Researcher: The target is ribose 5-phosphate isomerase B from a Candidatus Woesearchaeota archaeon, and the binder is a nanobody. The site poses a mixed problem: a greasy strand edge with exposed backbone, flanked by helices carrying both positive and negative charges. A binder has to cover the grease without burying unpaired polar groups, and match each charge with its opposite. These are the starting sequences, with residues numbered along each chain as shown.

Target: MKHIQGFIASDHRGFWLKDYLKHKYPLIDLGTFDDSKRVDYPDYAKKLCNLVKKENSKGILICGTGIGMSIAANRYKGIRAALCRDERDAEMARTHNDANVLVLAGDFIKGARADKIVEVFFKTRFSQETRHKNRIKKLG

Starting nanobody: QVQLVESGGGLVQAGGSLRLSCAASGSISSDNAMGWYRQAPGKQRELVAAIWPNGKTVYADSVKGRFTLSRDNAKNTVYLQMNSLKPEDTAVYYCNVQTSSEYWGQGTQVTVSS

Structure prediction before any mutation:
Amino acid sequence: MKHIQGFIASDHRGFWLKDYLKHKYPLIDLGTFDDSKRVDYPDYAKKLCNLVKKENSKGILICGTGIGMSIAANRYKGIRAALCRDERDAEMARTHNDANVLVLAGDFIKGARADKIVEVFFKTRFSQETRHKNRIKKLG
Amino acid sequence: QVQLVESGGGLVQAGGSLRLSCAASGSISSDNAMGWYRQAPGKQRELVAAIWPNGKTVYADSVKGRFTLSRDNAKNTVYLQMNSLKPEDTAVYYCNVQTSSEYWGQGTQVTVSS
Repeated sequence: MKHIQGFIASDHRGFWLKDYLKHKYPLIDLGTFDDSKRVDYPDYAKKLCNLVKKENSKGILICGTGIGMSIAANRYKGIRAALCRDERDAEMARTHNDANVLVLAGDFIKGARADKIVEVFFKTRFSQETRHKNRIKKLG
Repeated sequence: QVQLVESGGGLVQAGGSLRLSCAASGSISSDNAMGWYRQAPGKQRELVAAIWPNGKTVYADSVKGRFTLSRDNAKNTVYLQMNSLKPEDTAVYYCNVQTSSEYWGQGTQVTVSS
């Protein structure tokens, strides 16, 4: 549990998956706080990515398909956001890409699968292999 | 069951200080994240300050350097020291504790006059 600590945010379509996860893990919720109000996912990507960089932490972003959050988050220098559909994606995002933001599709990822993806993402260390370090450096 | 009671709000002139308290009645674990949020009229609720179980604190950019979060484990109380207050800090301030259930206080009004 101590290794699963960071930030979480969603738009209205990711609200219930966010609500589920924040009650299981010590994630600081950055909103949205109301599932009945339509919100713009880039606003929440901005809030979360700024804190992830500032605190050198990890975060979770959730929207309907995950695609919009992934696009928005990767606009921020120093953010490596990975849309993960399963625990293998999460493991590779961490070992190879040093991803610091996990993106989940709230429309498709539920319950025990979400738990596995989150736990693998936060537990898995970056491999530190030189080829991966060099590729990450090229991202900026 | 956990109940959270916020106190310390009020009316203060710009540049002034207030100290908010959040006392938990009931058992809360050191494994819980705790924080302060605020909501001004017509705006969305926003994070002000929070503390993770490992004791690391985080602050919103708008309050960094002016607000200090502290915790008294013996009293089961979290404090928010607010210095150099500005009119834009005017809001209802809410304490939050996240366990297997989420707990929020009723809120305490902070009003900063120019």

How does the starting design meet the site?

Modeller: Everything here, poses and binding effects alike, is inferred by computation; nothing has been observed in an experiment. In the model, the binder's W52 is the centrepiece. It lies against the target's Q5, G6, F7 and I28, and its side chain hydrogen-bonds to the backbone of G6 and P26. Beside it, A33 touches P26 and A50 touches I28. K56 forms a salt bridge with the target's E55, and framework residue D61 forms one with K54. In CDR3, Q98 bonds to the backbone of L27, while E102 pairs with K22 but sits near the like-charged D19 and D29.

Researcher: Start at the centre. Is this binder improved by W52R?

Modeller: It appears not; predicted binding worsens, and the template stays. W52 in CDR2 spans four target residues and makes two hydrogen bonds. R52 keeps only the I28 packing and adds a salt bridge with E55, a residue K56 already pairs with. A likely reason is that a charged chain replaces an aromatic one on a largely uncharged surface.

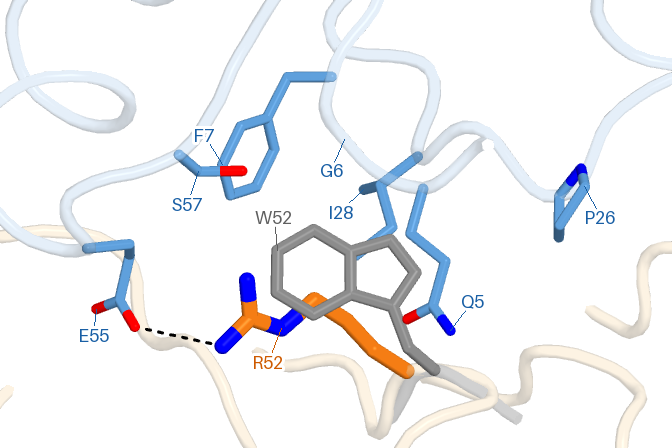
Close-up of W52R, old side chain gray and new one orange, with target residues Q5, G6, F7, P26, I28 and E55 in blue. Here and below, any dashes link polar atoms that lie close in one sampled model; some don't hold up in repeat predictions, and the text doesn't count them.

Researcher: Now CDR3. Does S101G make this a better binder?

Modeller: No, it's predicted to be no different, so the template stays. S101 only grazes the target's H23, and G101 does the same. With so little contact at stake, removing the small polar side chain probably costs nothing here.

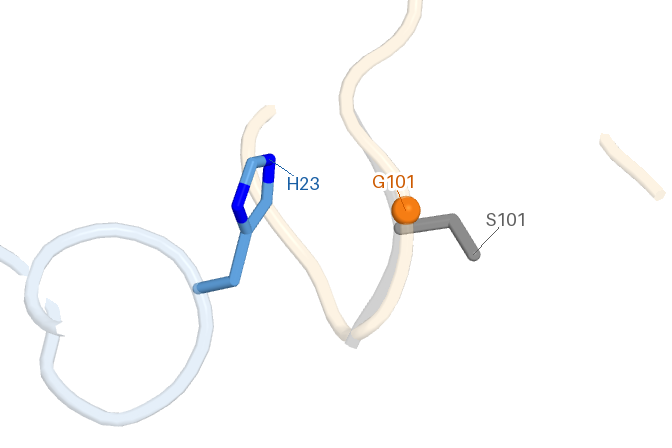
Close-up of S101G beside the target's H23.

Researcher: Compared with the template, does the A50V/Q98Y/T99N variant improve binding?

Modeller: No, predicted binding declines badly, and the template stays. V50 still packs on I28. Y98 leans on Y25 and P26 but gives up Q98's hydrogen bond to the backbone of L27, and N99 merely brushes K22. Around them, W52 loses both its hydrogen bonds and E102 loses its backbone bond to H23. Those lost polar contacts may explain the drop, but the three replacements can't be separated.

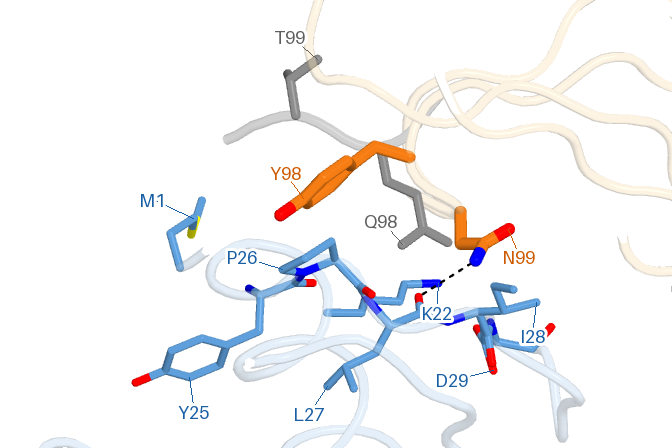
Close-up of Q98Y and T99N, with target residues including K22, Y25, P26 and L27.

Researcher: Is the binder improved by N54T/T99A/E102G?

Modeller: It appears so; predicted binding is better, and this variant becomes the template. In CDR2, T54 keeps N54's packing and hydrogen bond with the target's Q5. In CDR3, the backbone of A99 now bonds to H23. E102 had a salt bridge with K22 and contacts with H23; G102 drops these, but also takes a negative charge away from D19 and D29. That relief is a plausible gain, though the variant doesn't show which replacement matters.

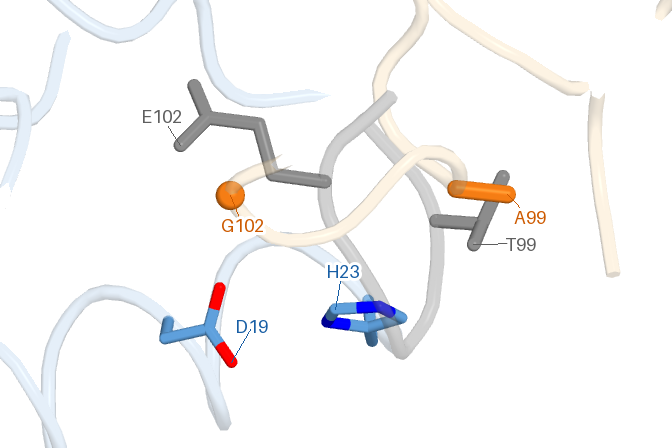
Close-up of E102G and T99A near the target's D19 and H23, with the old binder laid onto the new pose.

Researcher: From that new template, does A50T/T54S/S101D make a better binder?

Modeller: No, a far worse one by prediction, so the template is unchanged. T50 still packs on I28, while S54 keeps the bond to Q5 but loses the packing. In this template S101 hydrogen-bonds to the target's D19; D101 loses that bond, keeping only a backbone bond to H23. Placing a negative charge near D19 is a likely part of the problem, though W52 also loses its bond to G6.

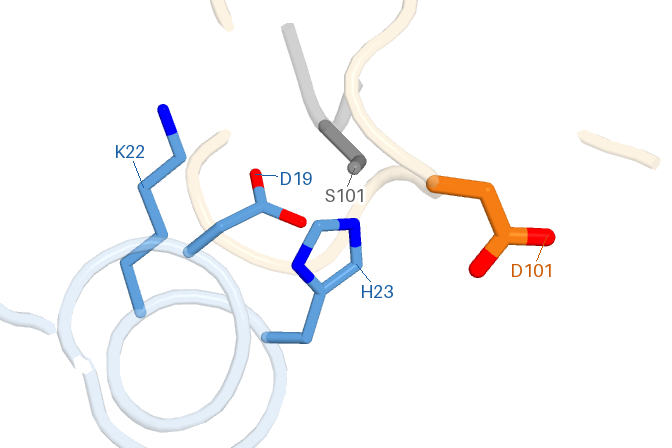
Close-up of S101D with target residues D19, K22 and H23.

Researcher: How does the Y59T/G102A variant compare with the template?

Modeller: Its predicted binding is on a par, and the template stays. Position 59, at the end of CDR2, touches the target's K54 through its backbone, and T59 keeps that bond. G102 only skims D19 and K22, and A102 has no steady contact. Neither side chain seems to do much work in this pose.

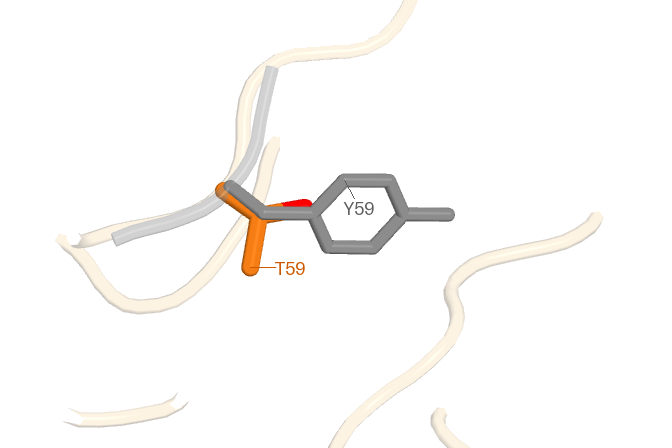
Close-up of Y59T, where no target residue is near enough to be drawn.

Researcher: Back to the centre: is the binder improved by W52I/Q98Y?

Modeller: It appears not; predicted binding is far worse, and the template holds. I52 touches only Q5 and I28, losing W52's packing on G6, F7 and P26 and both backbone hydrogen bonds. Y98 moves from P26 to K22. Isoleucine is greasy enough, but it is smaller and can't hydrogen-bond through its side chain, which probably hurts. Q98Y may contribute too.

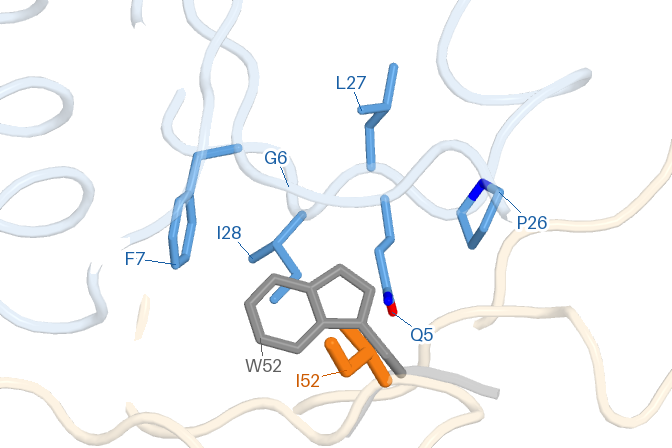
Close-up of W52I with target residues Q5, G6, F7, P26 and I28.

Researcher: Does Q98T/S101R make a better binder?

Modeller: No, it's predicted to be about the same, so the template stays. T98 keeps the packing on P26. R101 trades S101's hydrogen bonds for a salt bridge with the target's D19, and still packs on H23. The positive charge suits D19, but the new pairing may simply offset what is lost.

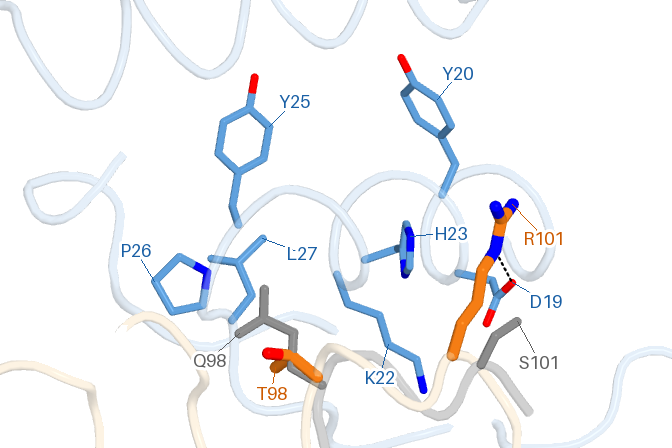
Close-up of Q98T and S101R with target residues including D19, H23 and P26.

Researcher: Compared with the template, does A33I alone improve binding?

Modeller: Yes, predicted binding improves, and A33I joins the template. A33, in CDR1, touches only P26; I33 reaches P26, L27 and I28. A larger nonpolar side chain covering more of this greasy strand is the likely reason. D61 also gains a hydrogen bond to the target's N50, although Q98 loses its packing on P26.

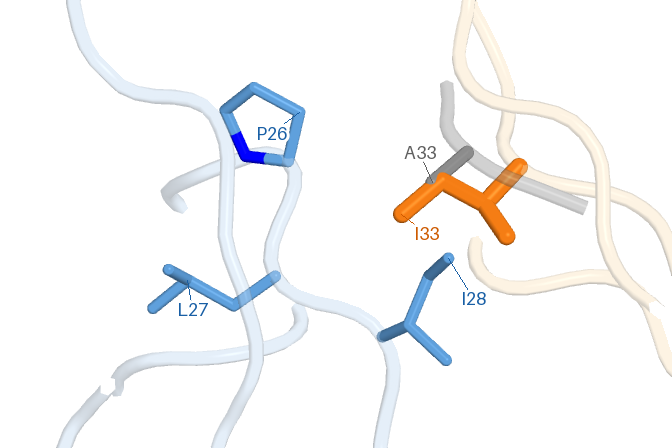
Close-up of A33I with target residues P26, L27 and I28.

Researcher: Is the binder improved by T57I?

Modeller: It appears not; nothing much changes in the prediction, and the template stays. T57 in CDR2 only skims the target's E55, and so does I57. The added grease finds no nonpolar partner, which fits the flat result.

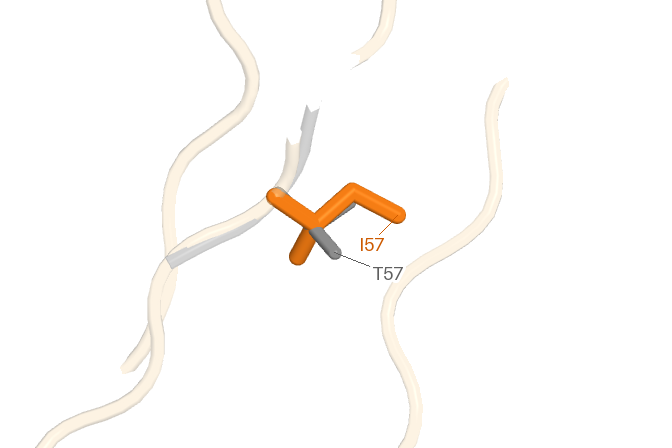
Close-up of T57I, where no target residue is near enough to be drawn.

Researcher: Does K56T/S100T/S101H make a better binder?

Modeller: No, a far worse one by prediction, and the template stays. K56 holds a salt bridge with the target's E55; T56 loses it and only grazes Q5. The CDR3 residues 100 and 101 graze H23 before and after. The lost charge pair is therefore the leading suspect, though K56T isn't tested alone.

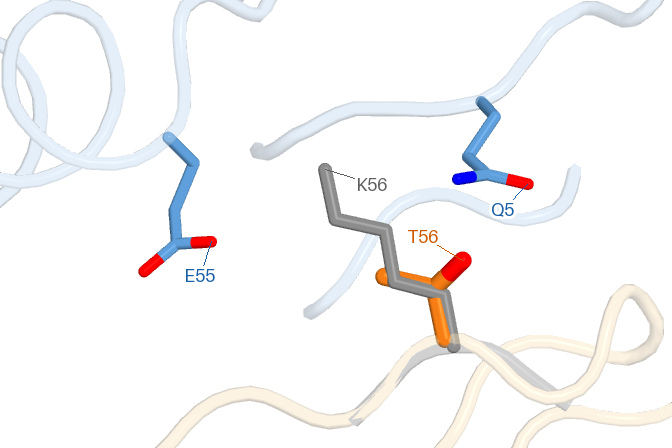
Close-up of K56T with target residues Q5 and E55.

Researcher: Compared with the template, how does W52Y/G102T bind?

Modeller: Better, by prediction, so it becomes the template. Y52 stays on Q5, G6, P26 and I28 and keeps a hydrogen bond to the backbone of G6, giving up F7 and the bond to P26. T102 keeps the backbone bond to H23 and adds one from its side chain. Tyrosine preserves both the aromatic ring and the polar reach, but the gain can't be assigned to either replacement.

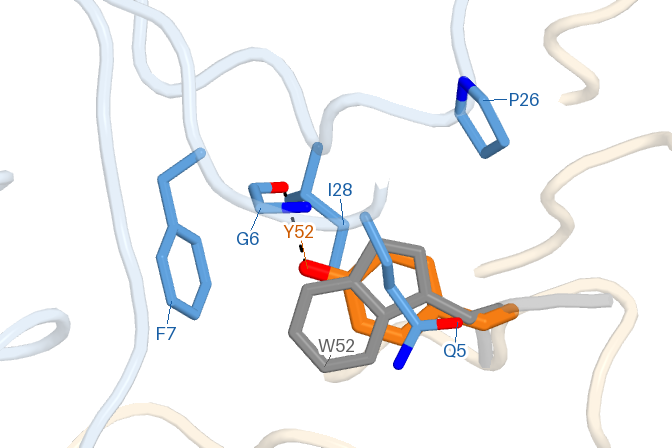
Close-up of W52Y with target residues Q5, G6, F7, P26 and I28.

Researcher: Is this template improved by I33Y/K56Y/S100L?

Modeller: It appears not; predicted binding is far worse, and the template stays. Y33 keeps I33's packing and even adds hydrogen bonds to the backbone of L27 and D29. Y56, however, has only a hydrogen bond to E55 in place of K56's salt bridge, and P53 loses P26. Losing the charge pair may matter, but the contacts don't fully explain so large a drop.

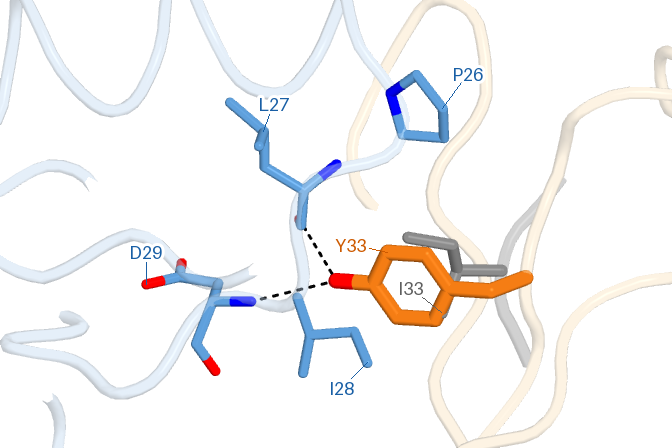
Close-up of I33Y with target residues P26, L27, I28 and D29.

Researcher: Does I33Y/A50D/Y59R make a better binder?

Modeller: No, a far worse one by prediction, and the template stays. The model doesn't settle on a reliable pose, so the new contacts can't be read. In the template, I33 and A50 both pack on greasy residues. Putting a charge at position 50, against I28, is a plausible cause, but not an isolated one.

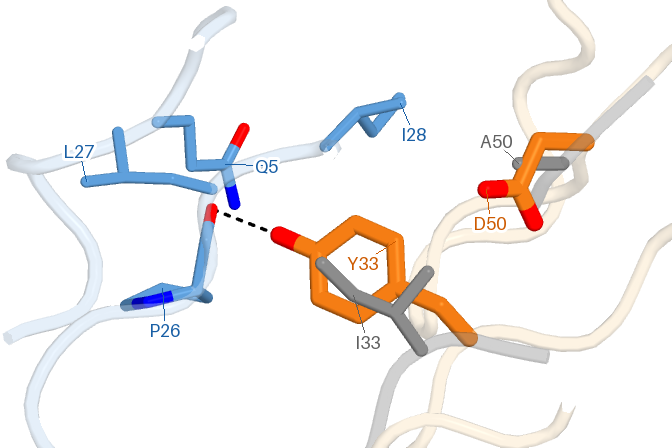
Close-up of I33Y and A50D with target residues Q5, P26, L27 and I28.

Researcher: And compared with the template, does I33W/Y52L/T102Q improve binding?

Modeller: No, predicted binding falls far, and the template stands. W33 and L52 each pack only on I28, so P26, L27, Q5 and G6 lose cover, along with Y52's hydrogen bond. Q102 swaps its bonds to H23 for one to K22. Leucine can't replace tyrosine's polar contact, a likely part of a loss spread over all three positions.

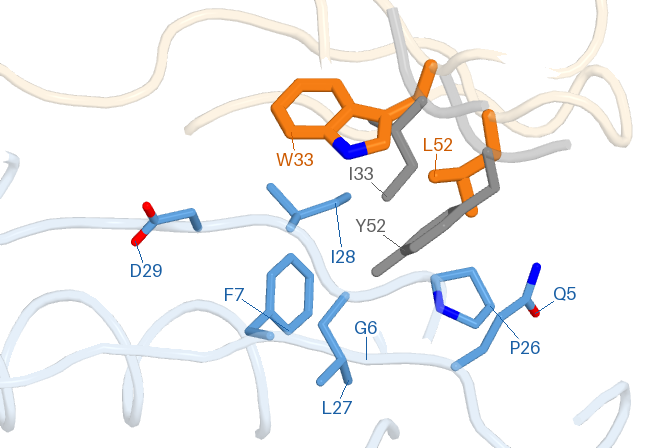
Close-up of Y52L and I33W with target residues Q5, G6, P26, L27 and I28.

Researcher: So which design finishes as the best?

Modeller: The W52Y/G102T variant, which also carries A33I, N54T and T99A. It is predicted to bind far better than the starting design, with a confidently modelled interface.

Final nanobody: QVQLVESGGGLVQAGGSLRLSCAASGSISSDNIMGWYRQAPGKQRELVAAIYPTGKTVYADSVKGRFTLSRDNAKNTVYLQMNSLKPEDTAVYYCNVQASSTYWGQGTQVTVSS

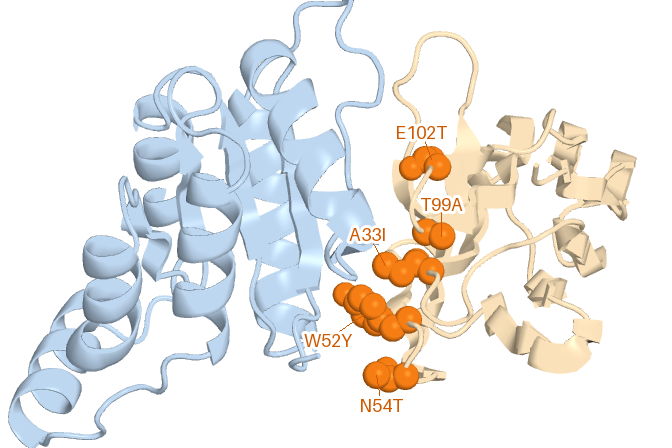
The whole final complex, target pale blue and binder pale orange, with the side chains that differ from the start as orange spheres.

Researcher: What does this target want from a binder?

Modeller: The predictions favor a mid-sized greasy side chain at position 33, over P26, L27 and I28. Isoleucine beats alanine there in a clean comparison, while tyrosine and tryptophan appear only in losing combinations. Position 52 wants an aromatic ring that can also hydrogen-bond: tryptophan and tyrosine both serve, arginine alone is worse, and isoleucine and leucine sit in variants that fall far.

Keep alanine at 50, against I28, and lysine at 56, opposite E55; every variant that changes either one loses, though always alongside other replacements. Position 54 wants a small polar residue that reaches Q5. Near H23, threonine at 102 is a good choice, with its credit shared. At 101, avoid a negative charge beside D19; glycine and arginine there look neutral. Positions 57 and 59 carry little through their side chains, so they offer little to gain.